# An antibody Fv against an Aeromonas FaeA/PapI family regulator

The surface this antibody covers is part helix and part loop, with nonpolar side chains lying among polar and acidic ones. It belongs to a FaeA/PapI family transcriptional regulator from Aeromonas, and the sequence may be one domain of that protein. All the structures here are computed, and each verdict on binding rests on a predicted score for the interface, with nothing measured.

Target: MKKSDVKKQNIYGALLTLCPAVEGNIPHYDDWPKTREIADACNETIYSARLYLLALADEGKIYCSYQNVNNSLRWYPRLCKAKWPDIEDATLATRA

Starting Fv: VH: EVQLVESGGGLVQPGGSLRLSCAASGYTDPFNVDNWVRQAPGKGLEWVGMIYPGINFTRYNQKFKDRFTISVDKSKNTLYLQMNSLRAEDTAVYYCARYNVRYYGGAFLYWGQGTLVTVSS VL: DIQMTQSPSSLSASVGDRVTITCRASKTVYNSLAWYQQKPGKAPKLLIYSASKLQSGVPSRFSGSGSGTDFTLTISSLQPEDFATYYCQQKSRRSFTFGQGTKVEIK

The two are predicted to dock like this:
């Protein structure tokens, strides 16, 4: 996995930890994480985090507000309905 | 199957320190988030804090942020809770609990059986 | 911080009764709410996630409903193994909060 792919995965994971896990109900923009919050969670600069977040948005994995909301672009994951296999399927559990 | 096993609880005097461990086995996933949750005798559940091990991102219940530290040793698949300046009101069963940021709405699917910490003279 | 208030704090019921427990959030938590069952001396067990989704292996007599600030856990026909304490829990951007619990006792 390329170094840039690892950083993108870390940015995506940080975003997921910083937002409500809602499905079917997209939260108000005020509840979407700010770029700074995601950058701080990953120990990245705001510039670096924004580049990776824009790339994720281009890939269709996250939403971007595309306008400032309280002085920041806002980000929210496009949550999959995909369900993990049951805990008995341990072979899937070892991938990372 | 995922198993979480806490250890390190015991009797400690007020003002003392204690480090709890949570050994994890079974399923691993880079989107798992590890948490400490405590329960004082006869009382409800109280979230202590979390660590997202992939980037060492931690969050704490503000009540504990200056006294408790969460860390992980990825090579041992072990979660730690360092507790300092302990008080009688910290007496509780301490659970480790795990959620996945992608699944189950962020609910704690996996729990350990808990380890008892008693803070008493 | 988002506070979670459960009602009632305790209740007495008989086997076969329909039991309803409510949970109210101080701010919207959308559908980011879970319900847990805890028996004495045991760790909590997940029953319901995302407000209304039943966890695998949980009997269908358990159901969850609600969104926003008001949520309900229902046990359609109480069984002897359902006498326990029940907790709601929210996940927000910044924190996790549990309700104070509802103890379901034998009448």
């Amino acid at each position: 996995m390329k170094k840039s792919d690892v950083k993108k995965q870390n940015i995506y994971g940080a975003l997921l930890t910083l937002c409500p896990a809602v499905e079917g109900n997209i939260p108000h923009y005020d509840d979407w994480p700010k770029t700074r919050e995601i950058a701080d969670a990953c120990n990245e600069t705001i510039y670096s985090a924004r580049l990776y977040l824009l790339a994720l948005a281009d890939e269709g994995k996250i939403y971007c507000s595309y306008q400032n909301v309280n002085n920041s672009l806002r980000w929210y994951p496009r949550l999959c309905k995909a369900k993990w296999p049951d805990i008995e399927d341990a072979t899937l559990a070892t991938r990372a | 199957e995922v198993q979480l096993v806490e250890s390190g609880g015991g009797l400690v005097q007020p003002g003392g320190s204690l480090r709890l461990s949570c050994a994890a086995s079974g399923y691993t996933d880079p989107f798992n988030v590890d948490n400490w949750v405590r329960q004082a005798p006869g009382k409800g559940l109280e979230w202590v804090g979390m660590i997202y091990p992939g980037i060492n991102f931690t969050r704490y219940n503000q009540k504990f942020k200056d006294r408790f530290t969460i860390s992980v040793d990825k090579s041992k698949n072990t979660l730690y809770l360092q507790m300092n300046s302990l008080r009688a009101e910290d007496t509780a069963v301490y659970y480790c609990a795990r959620y996945n940021v992608r699944y189950y709405g962020g609910a704690f699917l996996y729990w350990g059986q808990g380890t008892l910490v008693t803070v008493s003279s | 911080d988002i506070q979670m208030t459960q009602s009632p704090s305790s209740l007495s019921a008989s086997v076969g009764d329909r039991v309803t427990i409510t949970c109210r959030a101080s701010k919207t938590v959308y559908n980011s709410l879970a319900w847990y069952q805890q028996k004495p001396g045991k760790a909590p067990k997940l029953l319901i996630y995302s407000a209304s989704k039943l966890q695998s292996g949980v009997p269908s007599r358990f159901s969850g409903s609600g969104s926003g600030t008001d949520f309900t856990l229902t046990i359609s026909s109480l069984q002897p193994e359902d006498f326990a304490t029940y907790y709601c829990q929210q996940k927000s951007r910044r924190s996790f909060t549990f309700g104070q619990g509802t103890k379901v006792e034998i009448k």

Numbering is sequential along each chain. Antibody residues are marked heavy-chain or light-chain, and unmarked residues are the target's. At the start, the heavy chain lies mainly against the helical residues from N10 to L18, plus A41 and C42. The light chain covers the loop from C19 to H28 and reaches the acidic D31 and E37. Each design is compared with the template, meaning the best design so far.

## The heavy chain along the helices

What do heavy-chain P30G and G54P do together? They give a design that is superior by the score, and it becomes the template. In CDR-H1, the proline only grazes Q9, and the glycine keeps no steady contact. In CDR-H2, position 54 brushes N10 before and after. These contacts do not explain the gain. Glycine loosens a backbone and proline restrains it, so loop shape may matter, but neither edit can be credited alone.

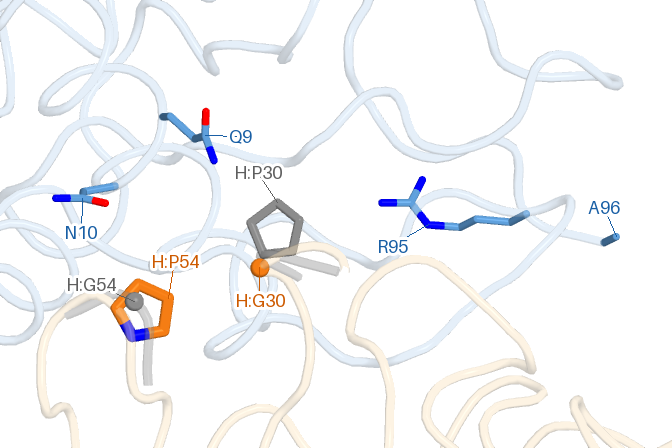
Heavy-chain P30G and G54P are shown with Q9, N10, R95 and A96, with old side chains in gray, new ones in orange and target residues in blue. Dashes in these pictures mark polar contacts in a single prediction; the text follows the consensus of the predictions, so the two can differ.

How does heavy-chain Y52S fare with heavy-chain V101L? By the score, the pair is inferior. The CDR-H2 tyrosine lies against G13 and T17, whereas serine hydrogen-bonds to T17 but leaves G13. In CDR-H3, leucine touches L16 and T17 just as valine does. The pose shifts, parting heavy-chain F31 from Y12 and light-chain R93 from L18. A glycine leaves room on a helix for a ring, so losing that cover may hurt, though the larger leucine could also be responsible.

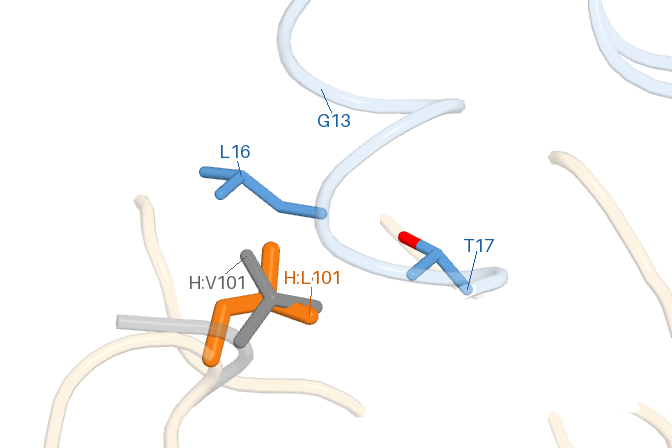
Heavy-chain V101L is shown with G13, L16 and T17.

What follows from heavy-chain F57P with light-chain S50Y? This design is inferior to the template. The CDR-H2 phenylalanine spans L18 and A41, while proline reaches only A41. In CDR-L2, serine's hydrogen bond to E23 gives way to a tyrosine resting along A21, V22 and E23. The antibody repositions and heavy-chain R59 gains hydrogen bonds to T17. Lost nonpolar contact with L18 is a plausible cost, but the edits are not separated.

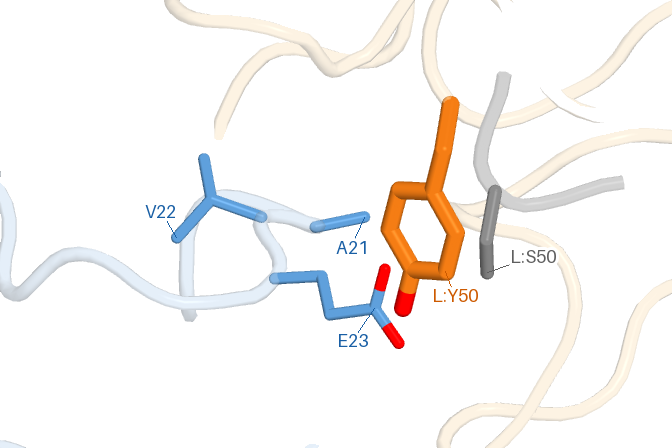
Light-chain S50Y is shown with A21, V22 and E23.

What if heavy-chain F31Y accompanies heavy-chain G106Y? The score is about level, so the template stays. In CDR-H1, phenylalanine meets Q9, Y12 and L16. In a shifted pose, tyrosine keeps L16, reaches I87 and hydrogen-bonds to the P85 backbone. Position 106 in CDR-H3 goes from skimming A21 to resting on it and bonding to the L16 backbone. The new bonds may merely offset the contacts given up.

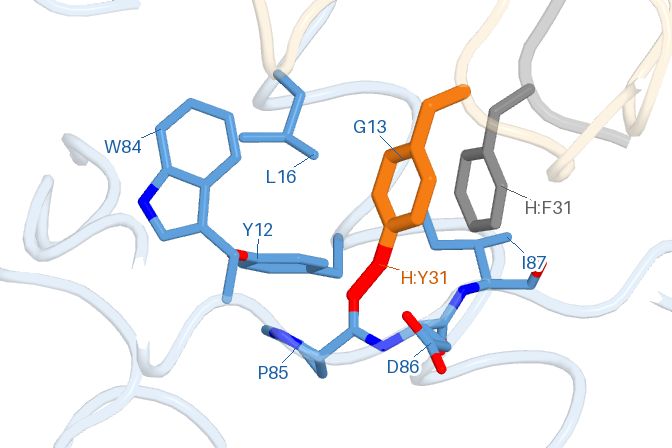
Heavy-chain F31Y is shown with Y12, G13, L16 and W84 through I87.

## Around E23 and E37

Do light-chain N31S and R94Y change the prediction? The design is comparable by the score and is not kept. Asparagine in CDR-L1 touches V22 and hydrogen-bonds to the E23 backbone, while serine only brushes A21 and E23. In CDR-L3, arginine's salt bridge with E37 becomes a tyrosine hydrogen bond, suggesting that a neutral donor can serve here.

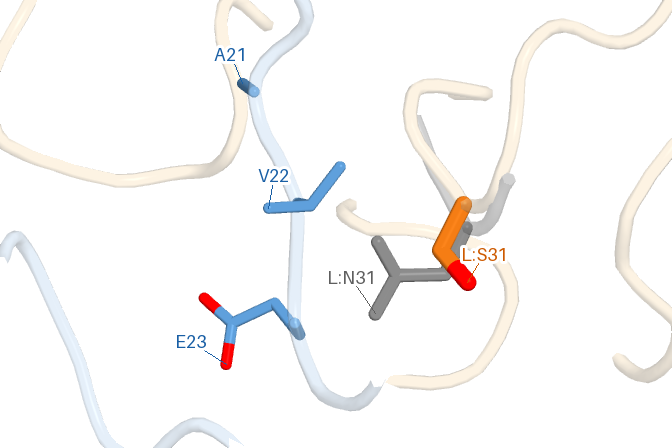
Light-chain N31S is shown with A21, V22 and E23.

And light-chain N31T alone? It too leaves the score about where it was, and the template stands. Like serine, threonine gives up the V22 contact and the E23 backbone bond. With no second edit to compensate, this suggests those interactions add little, perhaps because water satisfies an exposed backbone about as well.

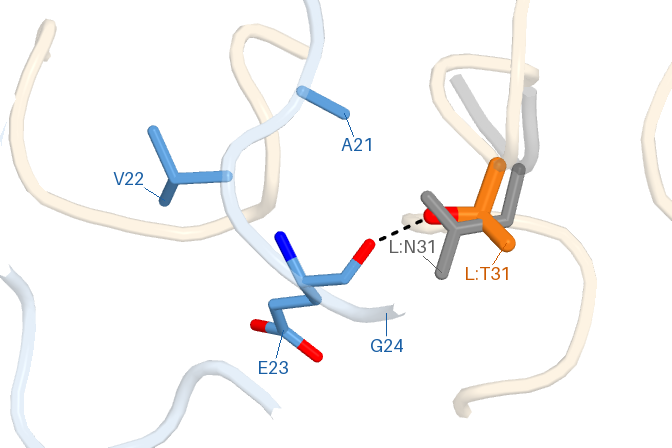
Light-chain N31T is shown with A21, V22, E23 and G24.

What comes of pairing heavy-chain F31Y with light-chain R93D? The result is on a par with the template, which is retained. This time the tyrosine keeps Y12 and L16 but not Q9. The CDR-L3 arginine lies against L18 and C19 and forms a salt bridge with E37, while aspartate makes no lasting contact, and the pose moves. The arginine also sits near the positive R74, so relief of that repulsion may balance the loss.

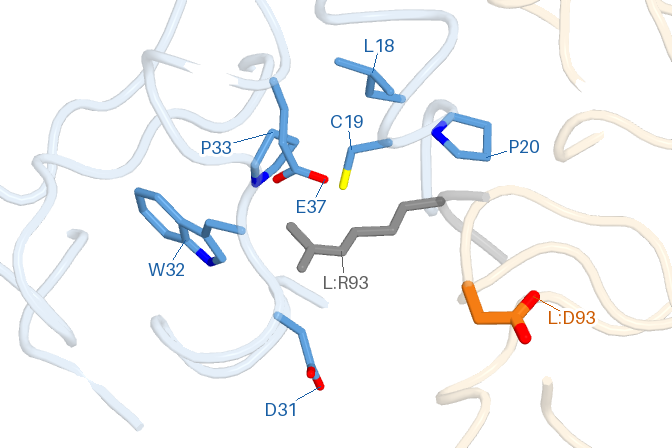
Light-chain R93D is shown with L18, C19, P20, D31, W32, P33 and E37.

## From T17 and L18 into the adjoining loop

Where do heavy-chain F57A and Y99F leave the design? It comes out inferior by the score. Alanine keeps A41 but loses L18, and the CDR-H3 edit removes a hydroxyl along with a faint contact to T17. Heavy-chain R59 now touches L18 and bonds to the T17 backbone, evidently without making up the difference. Both designs that shrink position 57 fall behind, which points to the ring's value, although each carries a second edit.

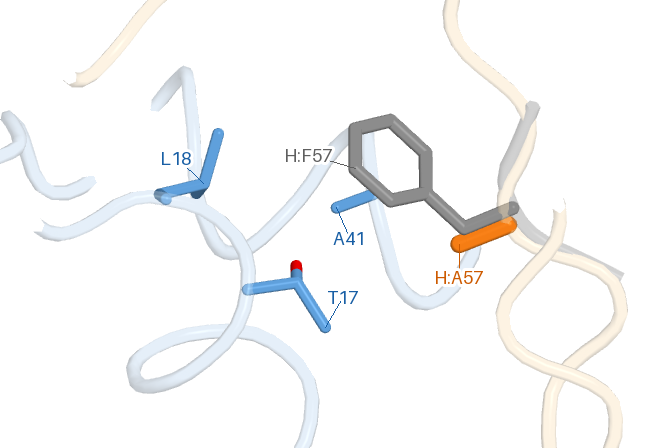
Heavy-chain F57A is shown with T17, L18 and A41.

What is the effect of light-chain K91P? The score is essentially unchanged, and so is the template. The CDR-L3 lysine donates a hydrogen bond to the C19 backbone. Proline cannot, and only skims P20 as the pose adjusts. That bond appears dispensable.

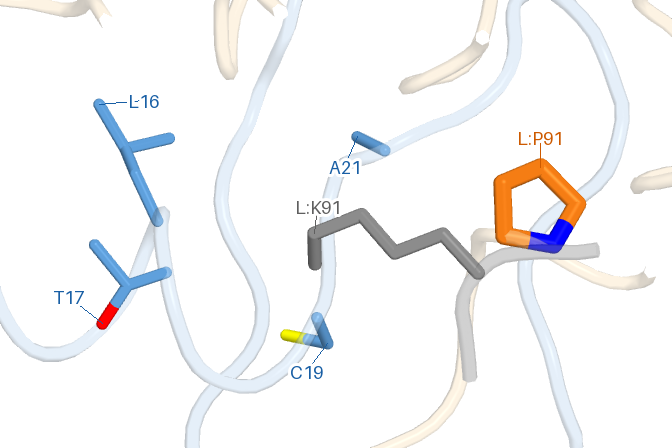
Light-chain K91P is shown with L16, T17, C19 and A21.

How about heavy-chain G105Q with light-chain S50D? Neither superior nor inferior, this design is set aside. In CDR-H3, glutamine settles against A21, which glycine only approaches. Aspartate loses serine's hydrogen bond to E23 and makes just glancing contact in a shifted pose. An acid near E23 might be expected to repel it, but the pair shows no net penalty.

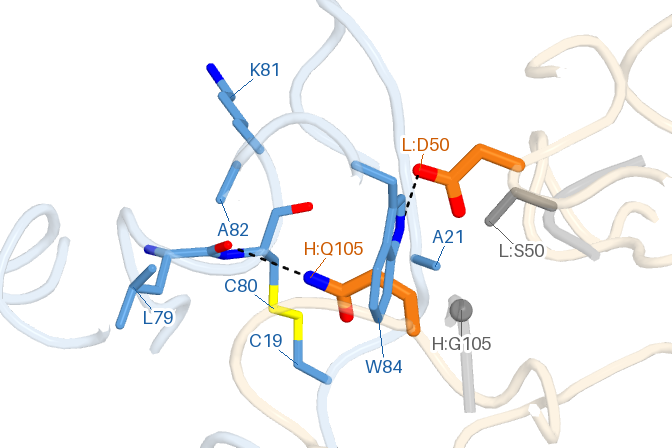
Heavy-chain G105Q and light-chain S50D are shown with C19, A21, L79 through A82 and W84.

What does light-chain S50H do by itself? It roughly ties with the template and is not carried forward. Histidine keeps a hydrogen bond to E23, lies against that residue and adds a bond to the A21 backbone. Extra contacts on this loop seem to bring little, perhaps because polar groups must shed water to make them.

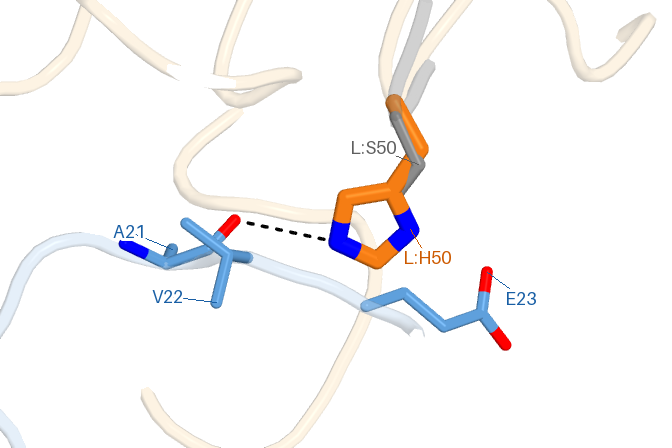
Light-chain S50H is shown with A21, V22 and E23.

## CDR-H3 beside L16

What happens with heavy-chain V101S? The design is superior by the score and becomes the template. Valine touches L16 and T17, while serine touches only L16, so added contact is not the explanation. A smaller, unbranched side chain may sit more easily against the helix. That reading fits the inferior design carrying leucine here, though heavy-chain Y52S clouds that comparison.

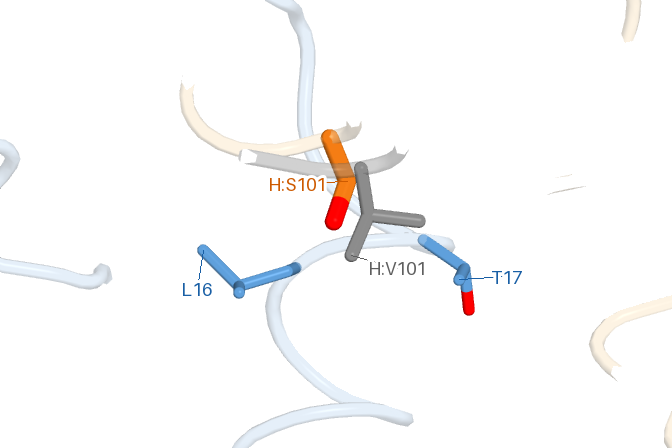
Heavy-chain V101S is shown with L16 and T17.

How do heavy-chain D34E and R102L compare with this template? Together they are superior, and both are carried forward. Position 34 in CDR-H1 has no steady target contact either way. Arginine 102 hydrogen-bonds to Y12 and lies against L16 and W84, while leucine keeps only L16. As the pose shifts, heavy-chain V33 gains T17, light-chain K91 trades its C19 bond for contact with P20, and light-chain R93 gains P33 while losing packing against C19 and D31. Leucine may suit the nonpolar L16 better, or the gain may come from reseating, and neither edit is isolated.

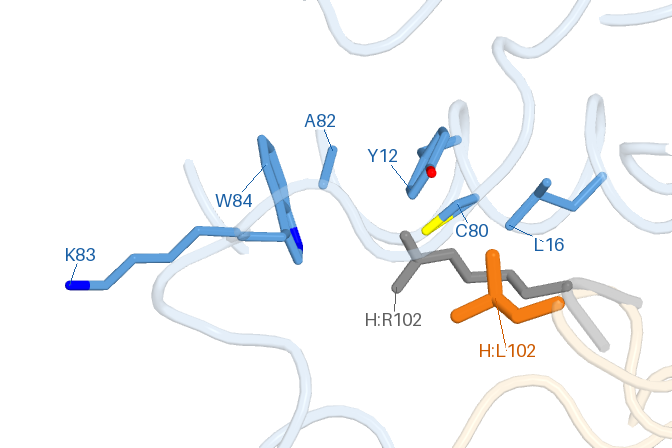
Heavy-chain R102L is shown with Y12, L16, C80, A82, K83 and W84.

## The patch formed by N10, A14 and C42

What results from heavy-chain D29N with heavy-chain I55L? The score marks this design as inferior. Position 29 in CDR-H1 holds no steady contact before or after. In CDR-H2, leucine meets N10, A14 and C42, as isoleucine does, yet the pose shifts and light-chain R93 loses packing against L18 and E37. Isoleucine's branching may fit this patch better, although removing the charge at 29 could contribute.

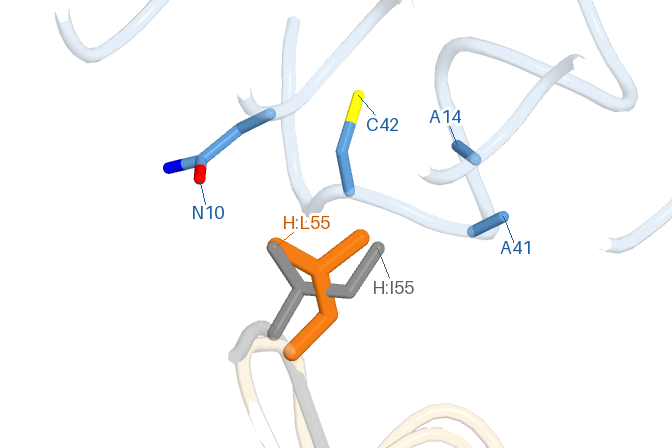
Heavy-chain I55L is shown with N10, A14, A41 and C42.

And heavy-chain I55Q on its own? It is far inferior by the score. Glutamine keeps N10 and C42 and gains a backbone hydrogen bond with N43, but loses A14. In the altered pose, heavy-chain V33, M50 and F57 all lose T17. New contacts from heavy-chain Y52 to A14, light-chain Y30 to V22 and light-chain S32 to the A21 backbone do not compensate. Taken with the leucine design, this suggests that both nonpolar character and shape at 55 help seat the heavy chain.

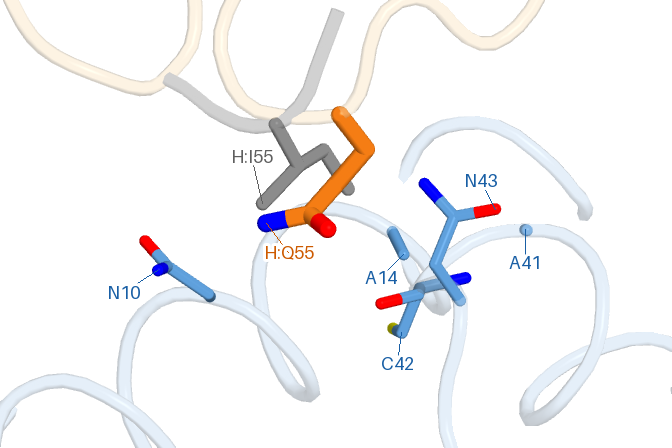
Heavy-chain I55Q is shown with N10, A14, A41, C42 and N43.

## The whole interface

The best design carries heavy-chain P30G, D34E, G54P, V101S and R102L, with the light chain unchanged. It is far superior to the start by the score, and its interface is predicted with confidence.

Final Fv: VH: EVQLVESGGGLVQPGGSLRLSCAASGYTDGFNVENWVRQAPGKGLEWVGMIYPPINFTRYNQKFKDRFTISVDKSKNTLYLQMNSLRAEDTAVYYCARYNSLYYGGAFLYWGQGTLVTVSS VL: DIQMTQSPSSLSASVGDRVTITCRASKTVYNSLAWYQQKPGKAPKLLIYSASKLQSGVPSRFSGSGSGTDFTLTISSLQPEDFATYYCQQKSRRSFTFGQGTKVEIK

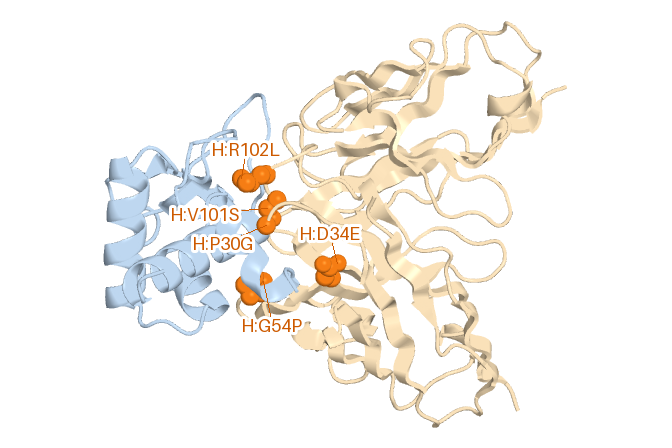
The whole final complex is shown with the target in pale blue, the antibody in pale orange and side chains that differ from the start as orange spheres.

The predictions favor close, largely nonpolar cover of the target's helices. The clearest preference is for isoleucine at heavy-chain 55, against N10, A14 and C42. Less directly, they favor aromatic rings at heavy-chain 57, over T17, L18 and A41, and at 52, over G13. Heavy-chain F31 covers Q9, Y12, G13 and L16, and tyrosine appears tolerable there. Beside L16, they favor a small serine at heavy-chain 101. Leucine at 102 is supported only together with glutamate at 34, and glycine at 30 only together with proline at 54.

On the loop and its acidic neighbors, light-chain Y30 hydrogen-bonds to D31 and the H28 backbone, and light-chain K53 pairs with E23, but neither is tested by an edit. Light-chain 31, 50, 91, 93 and 94 each accept a substitution with little predicted change. The predictions argue against glutamine at heavy-chain 55, against shrinking the rings at heavy-chain 52 and 57, and against assuming that an extra hydrogen bond makes a better design.